Side-chain swaps in an antibody Fv directed at a DUF1653 domain-containing protein

The target was a DUF1653 domain-containing protein from unclassified Caudoviricetes: MTNNPITTSRVLHYKPRNTNYRMLHHNVKIKSSDGSWELGCVYQDKDSGNIYTRPYSMFDIGNWEIVK

The starting Fv, numbered sequentially along each chain, was: VH: QVQLVQSGAEVKKPGSSVKVSCKASGGTVDNNLISWVRQAPGQGLEWMGGIDFTSGTTNYAQKFQGRVTITADESTSTAYMELSSLRSEDTAVYYCARLRQVLFFYVLAYWGRGTLVTVSS VL: DIQMTQSPSTLSASVGDRVTITCRASEGVGGELAWYQQKPGKAPKLLIYKASYLESGVPSRFSGSRSGTEFTLTISSLQPDDFATYYCQQYLSYPYTFGGGTKVEIK

Modelled complex:
Amino acid sequence: MTNNPITTSRVLHYKPRNTNYRMLHHNVKIKSSDGSWELGCVYQDKDSGNIYTRPYSMFDIGNWEIVK
Amino acid sequence: QVQLVQSGAEVKKPGSSVKVSCKASGGTVDNNLISWVRQAPGQGLEWMGGIDFTSGTTNYAQKFQGRVTITADESTSTAYMELSSLRSEDTAVYYCARLRQVLFFYVLAYWGRGTLVTVSS
Amino acid sequence: DIQMTQSPSTLSASVGDRVTITCRASEGVGGELAWYQQKPGKAPKLLIYKASYLESGVPSRFSGSRSGTEFTLTISSLQPDDFATYYCQQYLSYPYTFGGGTKVEIK
């Protein structure tokens, strides 16, 4: 059961570098150094193949957008 | 420019059902997500559930699971919320709201004027 | 369910006052928090989304901030149009949940 429909989005775009990312996982629990958990995602740079993880709270609206 | 037009006020007896409509119009349609939120007199806001018109997928708050049914007619751009087995504590204003995408999540951005449903014995 | 605890429940203030309303989430909601203004007989109106982003058409005297699971709505200089009830609401996960509201009244 999904927590929110748009967390199933498939492609993410970062405007400053004009880079695109394939979304691999949504609703990932990410543990911070203070022991708390935040929800986030795992995504892959379509060019380099590098895999990243980031809490949803760390995506600013001005630089990131969803490509469907 | 987004508009949500809701059906008129209703007076119901305990044990009956009510079905409230919400017609969406205007603006650029980039999603078809509608939520229902109620507010009892003098009380706060309570999310009941929502629907994606395109897929027909629904989500309900557990408190209303089994009593609420949310449906949509994509051809008329109208969502419906039906609440059954009404009690006096279901007396409230029922709002529909259209969601707007903010990156990964949806926020309740555009609201109807509300529909008063009064349940009296 | 994520519980949103809003304080104060009622606040008396004068035009020109700085008003601060707080909202705390029972668990992390990230930045996925909205603030709404509601006047009697009217639907809620979105003011702030993603904790700190101002909705189009909302006066700049409104601002929002986040520290962990605590969120603040600030009105820098209260105007007559701002006497209303304010609600916070998390939209990270279903069910969406609202704070209990803060009624801002004329002193």

All structures and binding effects were computed rather than measured, and may be mistaken.

(1) For the light-chain S93→I variant, predicted affinity declined sharply from that of the starting design. This CDR-L3 serine had rested against target N3, whereas the variant could not be placed reliably. A branched hydrocarbon may have suited that polar neighbour poorly.

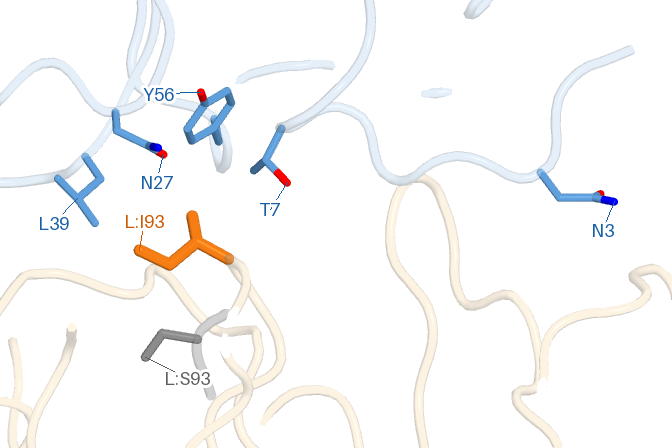
Light-chain S93→I near target N3 and L39, with the old side chain gray, the new one orange and target residues blue. In every panel, a dashed line is a polar contact in that particular model; only those that persist from model to model count as bonds in the text.

(2) Light-chain S93→E left the modelled hold on the target much looser. No dependable pose emerged to replace the serine's contact with target N3. Polarity alone was evidently insufficient, and the negative charge may have been unwelcome.

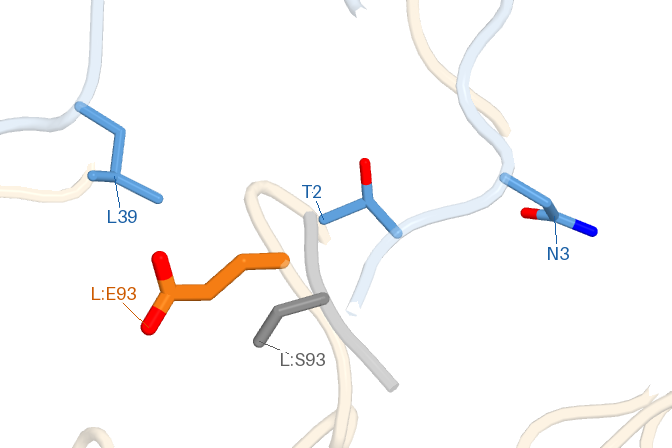
Light-chain S93→E beside target T2, N3 and L39.

(3) Light-chain Y94→R was a heavy loser for predicted binding. The tyrosine had lain against target N4 and P5, and the variant's position was uncertain. Aromatic rings stack well on proline, an interaction that a flexible, charged arginine probably could not reproduce.

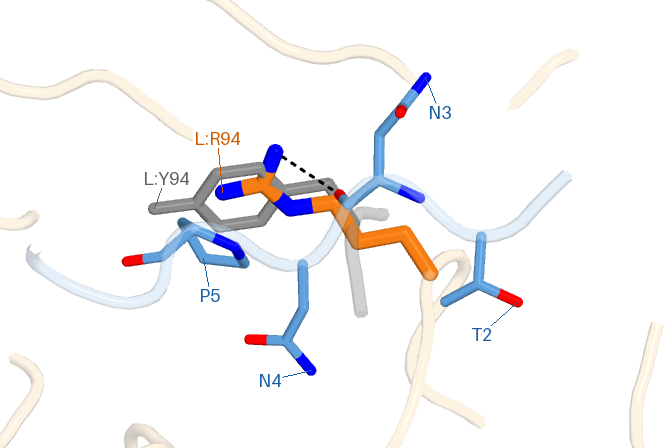
Light-chain Y94→R with target N3, N4 and P5.

(4) When heavy-chain L103→F and light-chain K50→L were introduced, the computed complex was far weaker. The CDR-H3 leucine had nestled among target F59, W64, E65 and I66, while the CDR-L2 lysine had touched target I61. Phenylalanine may have crowded the leucine's site, but no trustworthy pose resulted and neither swap was tested alone.

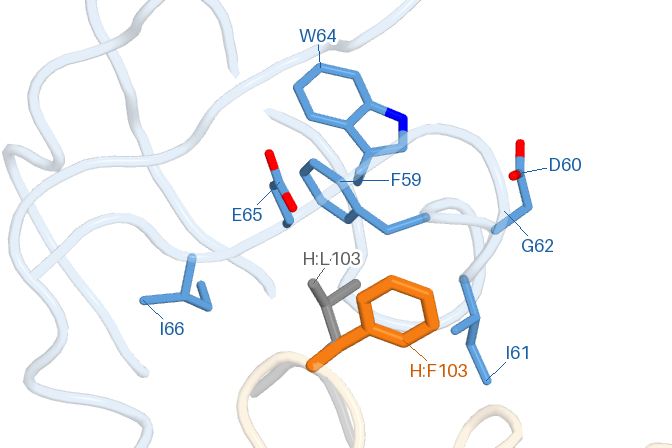
Heavy-chain L103→F, overlaid on the earlier pose, among target F59, W64, E65 and I66.

(5) With light-chain L92→P, predicted affinity fell steeply. The leucine had made a hydrophobic contact with target L39, and the variant found no settled placement. Proline shortens the side chain and restricts the backbone, either of which could have disturbed CDR-L3.

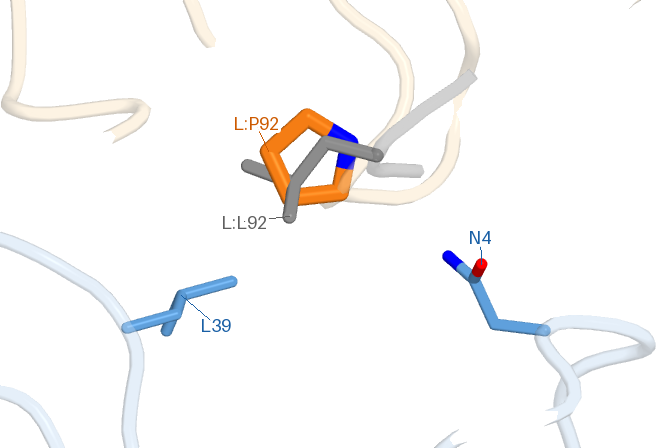
Light-chain L92→P near target N4 and L39.

(6) Heavy-chain F104→L with light-chain Y96→N greatly loosened the predicted hold, and the pose became uncertain. The phenylalanine had occupied a largely hydrophobic pocket of target L12, M23, H26, Y56, F59 and I66, and the tyrosine had hydrogen-bonded to target N4. Leucine may have underfilled the pocket, although either swap could have been responsible.

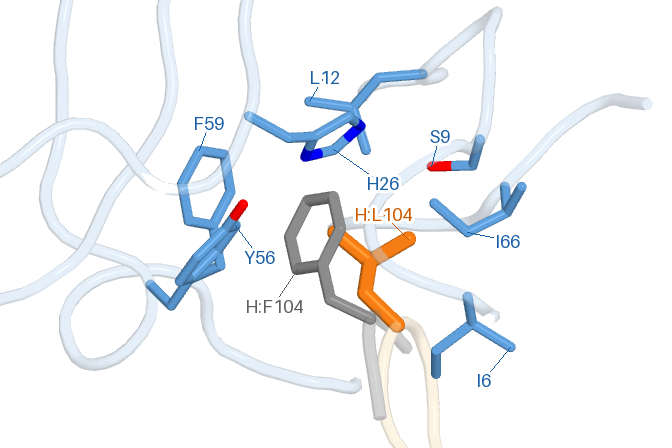
Heavy-chain F104→L, overlaid on the earlier pose, among target L12, H26, Y56, F59 and I66.

(7) Heavy-chain Y106→F with light-chain G31→T was a winner for predicted binding and became the current lead. Lacking the hydroxyl, the ring met target P5 rather than I6, while threonine settled against target S57, which glycine had only grazed. Hydrogen bonds appeared from heavy-chain Q101 to target T7, light-chain Y53 to the target I61 backbone, and the light-chain Y94 backbone to target N3. Heavy-chain V102 lost contact with target I61, and light-chain Y96 lost its bond to target N4. The gain could not be assigned to either swap alone.

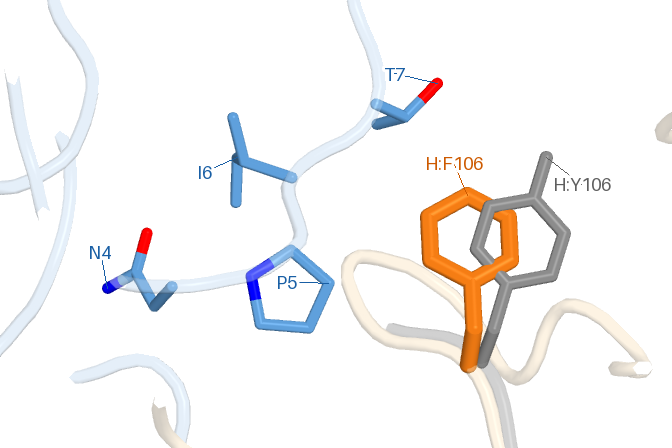
Heavy-chain Y106→F beside target P5, I6 and T7.

(8) Once heavy-chain D30→N and light-chain T31→Y entered the current lead, the modelled complex was much weaker and had no reliable geometry. The CDR-H1 aspartate had skirted target K68, and the threonine had touched target S57. Lost charge attraction and an oversized ring were both plausible causes.

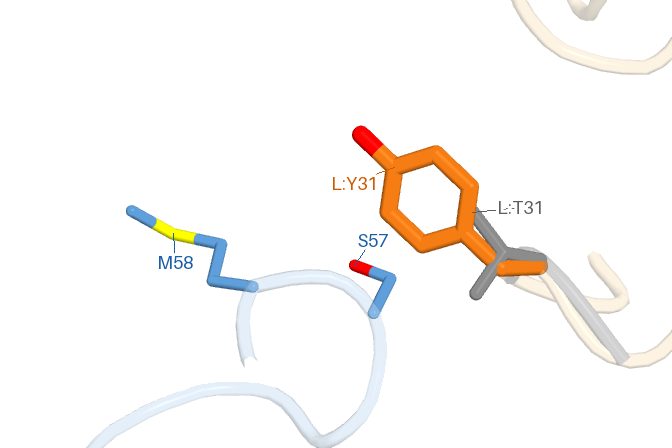
Light-chain T31→Y, overlaid on the earlier pose, near target S57 and M58.

(9) For the light-chain Y49→Q variant, predicted affinity dropped markedly. The framework tyrosine had leaned on target I61, which glutamine scarcely reached. Light-chain K50 also lost contact with I61, light-chain Y53 lost its hydrogen bond there, and a backbone bond between light-chain Y94 and target N3 disappeared. The ring seemed to support a whole cluster around the isoleucine.

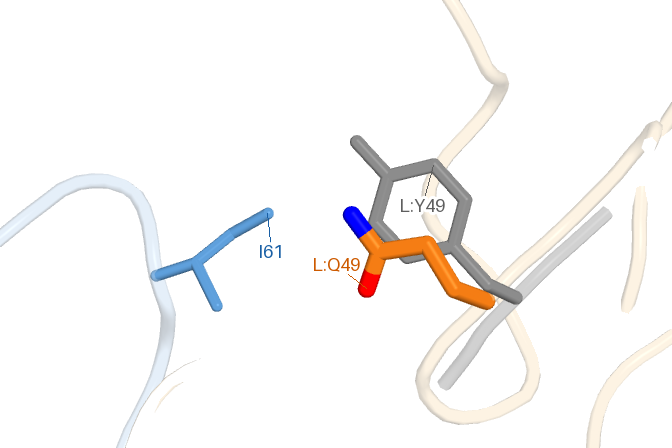
Light-chain Y49→Q beside target I61.

(10) Heavy-chain D30→W left the computed hold far looser than in the current lead, with no credible pose. The aspartate's marginal contact with target K68 hardly explained so large an effect, although attraction between opposite charges can act without close packing.

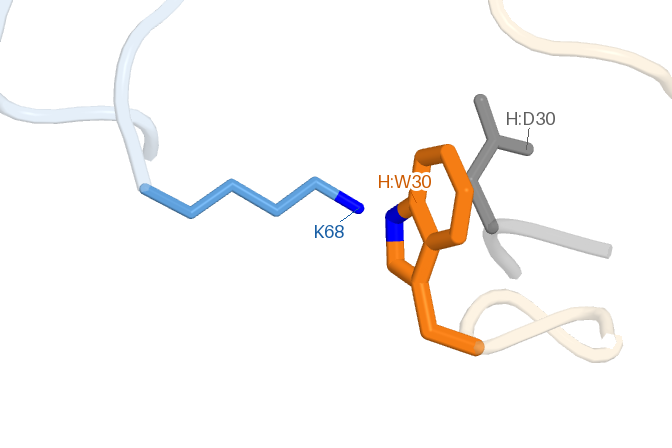
Heavy-chain D30→W, overlaid on the earlier pose, near target K68.

(11) Heavy-chain R100→K with light-chain S93→D lost badly in predicted binding. Neither residue at heavy-chain position 100 engaged the target consistently. The serine now adjoined target N4; aspartate touched both N3 and N4 and hydrogen-bonded to the N4 backbone, while the light-chain Y94 backbone lost a bond to target N3. The added contacts brought no net benefit, perhaps because of the acidic charge or an indirect role for the arginine.

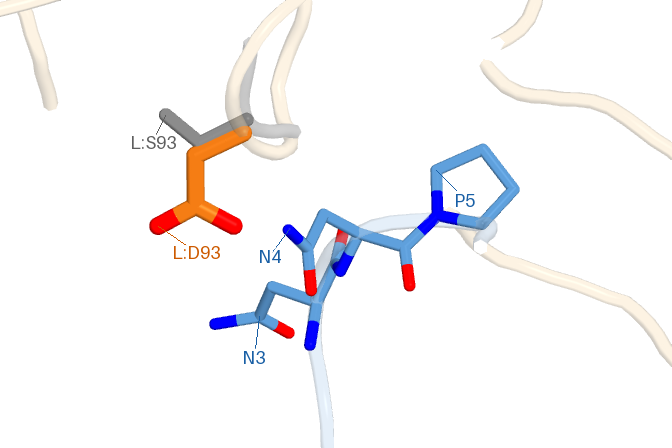
Light-chain S93→D with target N3, N4 and P5.

(12) When light-chain Y49→H and K50→R were introduced, the predicted complex was far weaker and could not be positioned with confidence. Both original residues had bordered target I61. A smaller, more polar ring and a broader cation may have enclosed it less well, but their effects were inseparable.

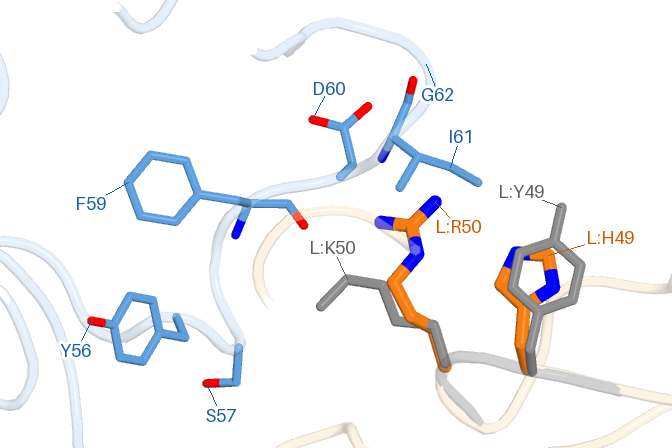
Light-chain Y49→H and K50→R, overlaid on the earlier pose, near target D60, I61 and G62.

(13) For the heavy-chain Q101→H and F106→P variant, computed affinity declined severely. The glutamine had hydrogen-bonded to target T7, and the phenylalanine had covered target P5. No firm pose remained, possibly because histidine missed the bond or proline reshaped CDR-H3.

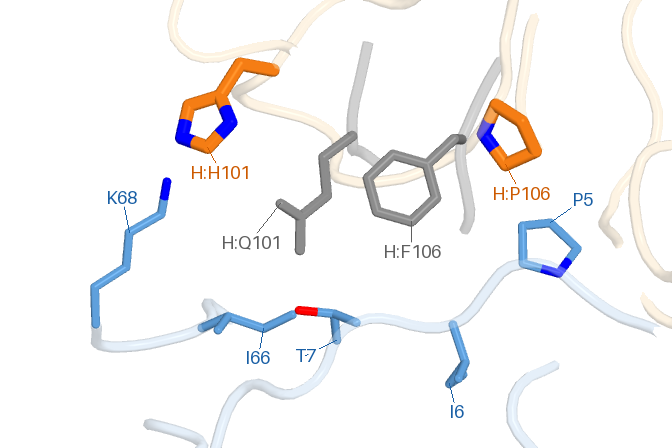
Heavy-chain Q101→H and F106→P, overlaid on the earlier pose, near target P5, I6 and T7.

(14) Light-chain Y94→V left the predicted hold looser. The tyrosine had contacted target P5 and bonded through its backbone to target N3, whereas valine touched only target M1. As with arginine, removing the ring appeared costly, and here even the backbone bonding was lost.

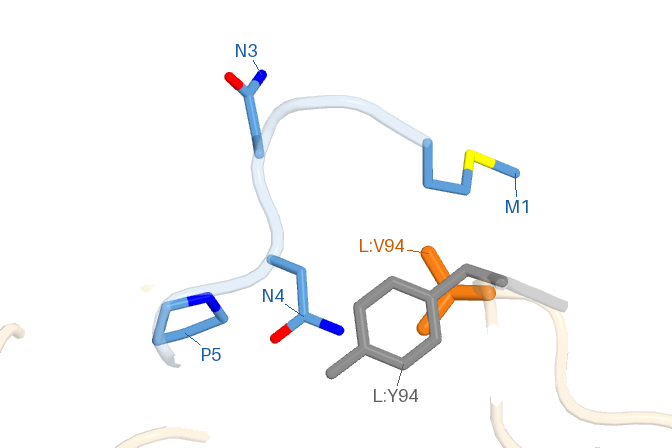
Light-chain Y94→V with target M1, N3 and P5.

(15) Heavy-chain D30→G with F104→W was a heavy loser for modelled binding, and its placement was unreliable. Glycine removed the charge near target K68, and tryptophan enlarged the ring seated among target M23, H26, Y56, F59 and I66. With the earlier leucine variant, this hinted at a pocket sized for phenylalanine, though both tests included another swap.

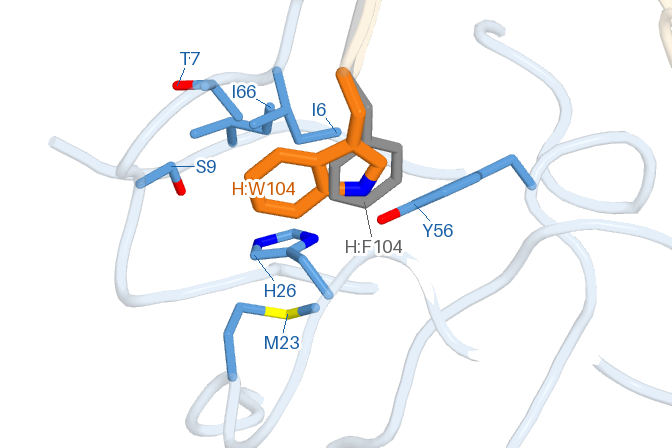
Heavy-chain F104→W, overlaid on the earlier pose, among target M23, H26, Y56 and I66.

(16) When light-chain S93→Q was introduced, the predicted complex was tighter, and this variant became the current lead. Glutamine reached target T2, whereas serine had adjoined target N4. Heavy-chain N59 gained a hydrogen bond to target N3, the light-chain L92 backbone gained one to target N4, and heavy-chain V102 returned to target I61, although the light-chain Y94 backbone gave up a bond to target N3. A long, neutral, polar side chain seemed to suit this site better than isoleucine or the acids, though those were tried in different backgrounds.

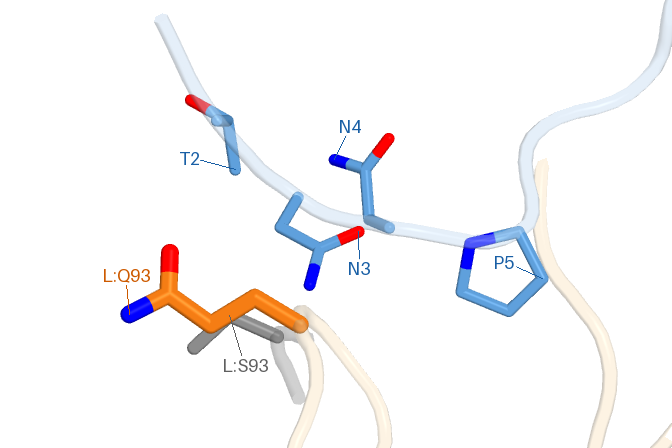
Light-chain S93→Q beside target T2, N3 and N4.

(17) With light-chain Y96→R, predicted affinity fell far below that of the current lead. The tyrosine had by then come to rest on target P5, but arginine made no lasting contact. Heavy-chain N59 lost its bond to target N3, heavy-chain F104 its backbone bond to target T7, and heavy-chain F106 its contact with target I6. The ring probably helped seat the target's N-terminal segment against both chains.

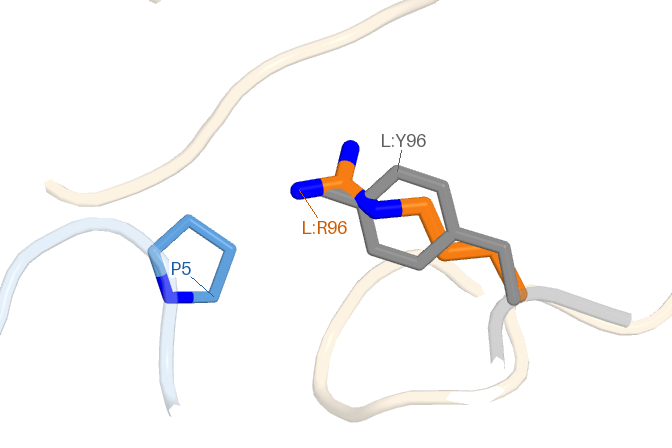
Light-chain Y96→R near target P5.

(18) Light-chain Y53→V with Y94→S left the modelled hold much looser and the pose unresolved. The first tyrosine had touched target I61 and hydrogen-bonded to its backbone, which a valine side chain cannot do. The second had lain against target N3 and P5. Earlier losses on replacing that ring suggested that serine contributed, but the swaps were not separated.

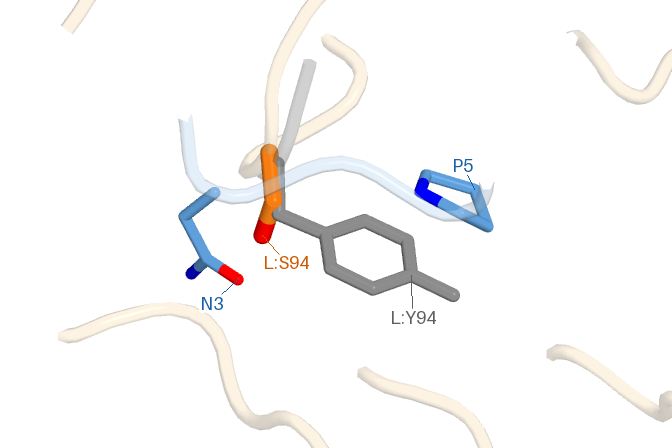
Light-chain Y94→S, overlaid on the earlier pose, near target N3 and P5.

The best design overall was variant 16, carrying heavy-chain Y106→F and light-chain G31→T and S93→Q. It had a confidently modelled interface and was predicted to bind far better than the starting Fv. Its sequence was: VH: QVQLVQSGAEVKKPGSSVKVSCKASGGTVDNNLISWVRQAPGQGLEWMGGIDFTSGTTNYAQKFQGRVTITADESTSTAYMELSSLRSEDTAVYYCARLRQVLFFFVLAYWGRGTLVTVSS VL: DIQMTQSPSTLSASVGDRVTITCRASEGVGTELAWYQQKPGKAPKLLIYKASYLESGVPSRFSGSRSGTEFTLTISSLQPDDFATYYCQQYLQYPYTFGGGTKVEIK

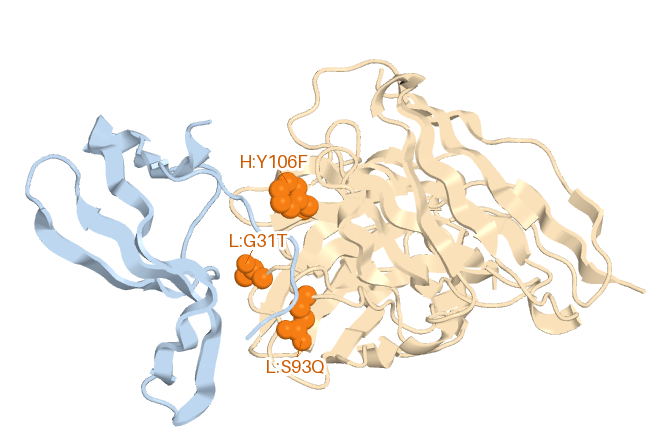
The final complex, with the target pale blue, the binder pale orange and side chains differing from the start as orange spheres.

Overall, the predictions favored a hydrophobic CDR-H3 core: heavy-chain L103 against target F59, W64 and I66, and heavy-chain F104 in the pocket by target L12, M23, H26 and Y56. Along the target's N-terminal loop, they favored aromatic rings at heavy-chain 105 and 106 and light-chain 94 and 96, covering target N3 to T7. Neutral polar residues complemented these, with light-chain Q93 at target T2, and heavy-chain N59 and Q101 bonding to target N3 and T7.

Target I61 was best enclosed by light-chain Y49, K50 and Y53 with heavy-chain V102. At the margins, the favored design set light-chain T31 against target S57 and light-chain L92 against target L39, and formed salt bridges from heavy-chain D30 to target K68 and light-chain R66 to target E38.

The predictions argued against removing the rings at light-chain 49, 94 or 96, placing isoleucine or an acid at light-chain 93, proline at light-chain 92, or tryptophan at heavy-chain 30. On the weaker evidence of paired swaps, they also disfavored resizing heavy-chain L103 or F104.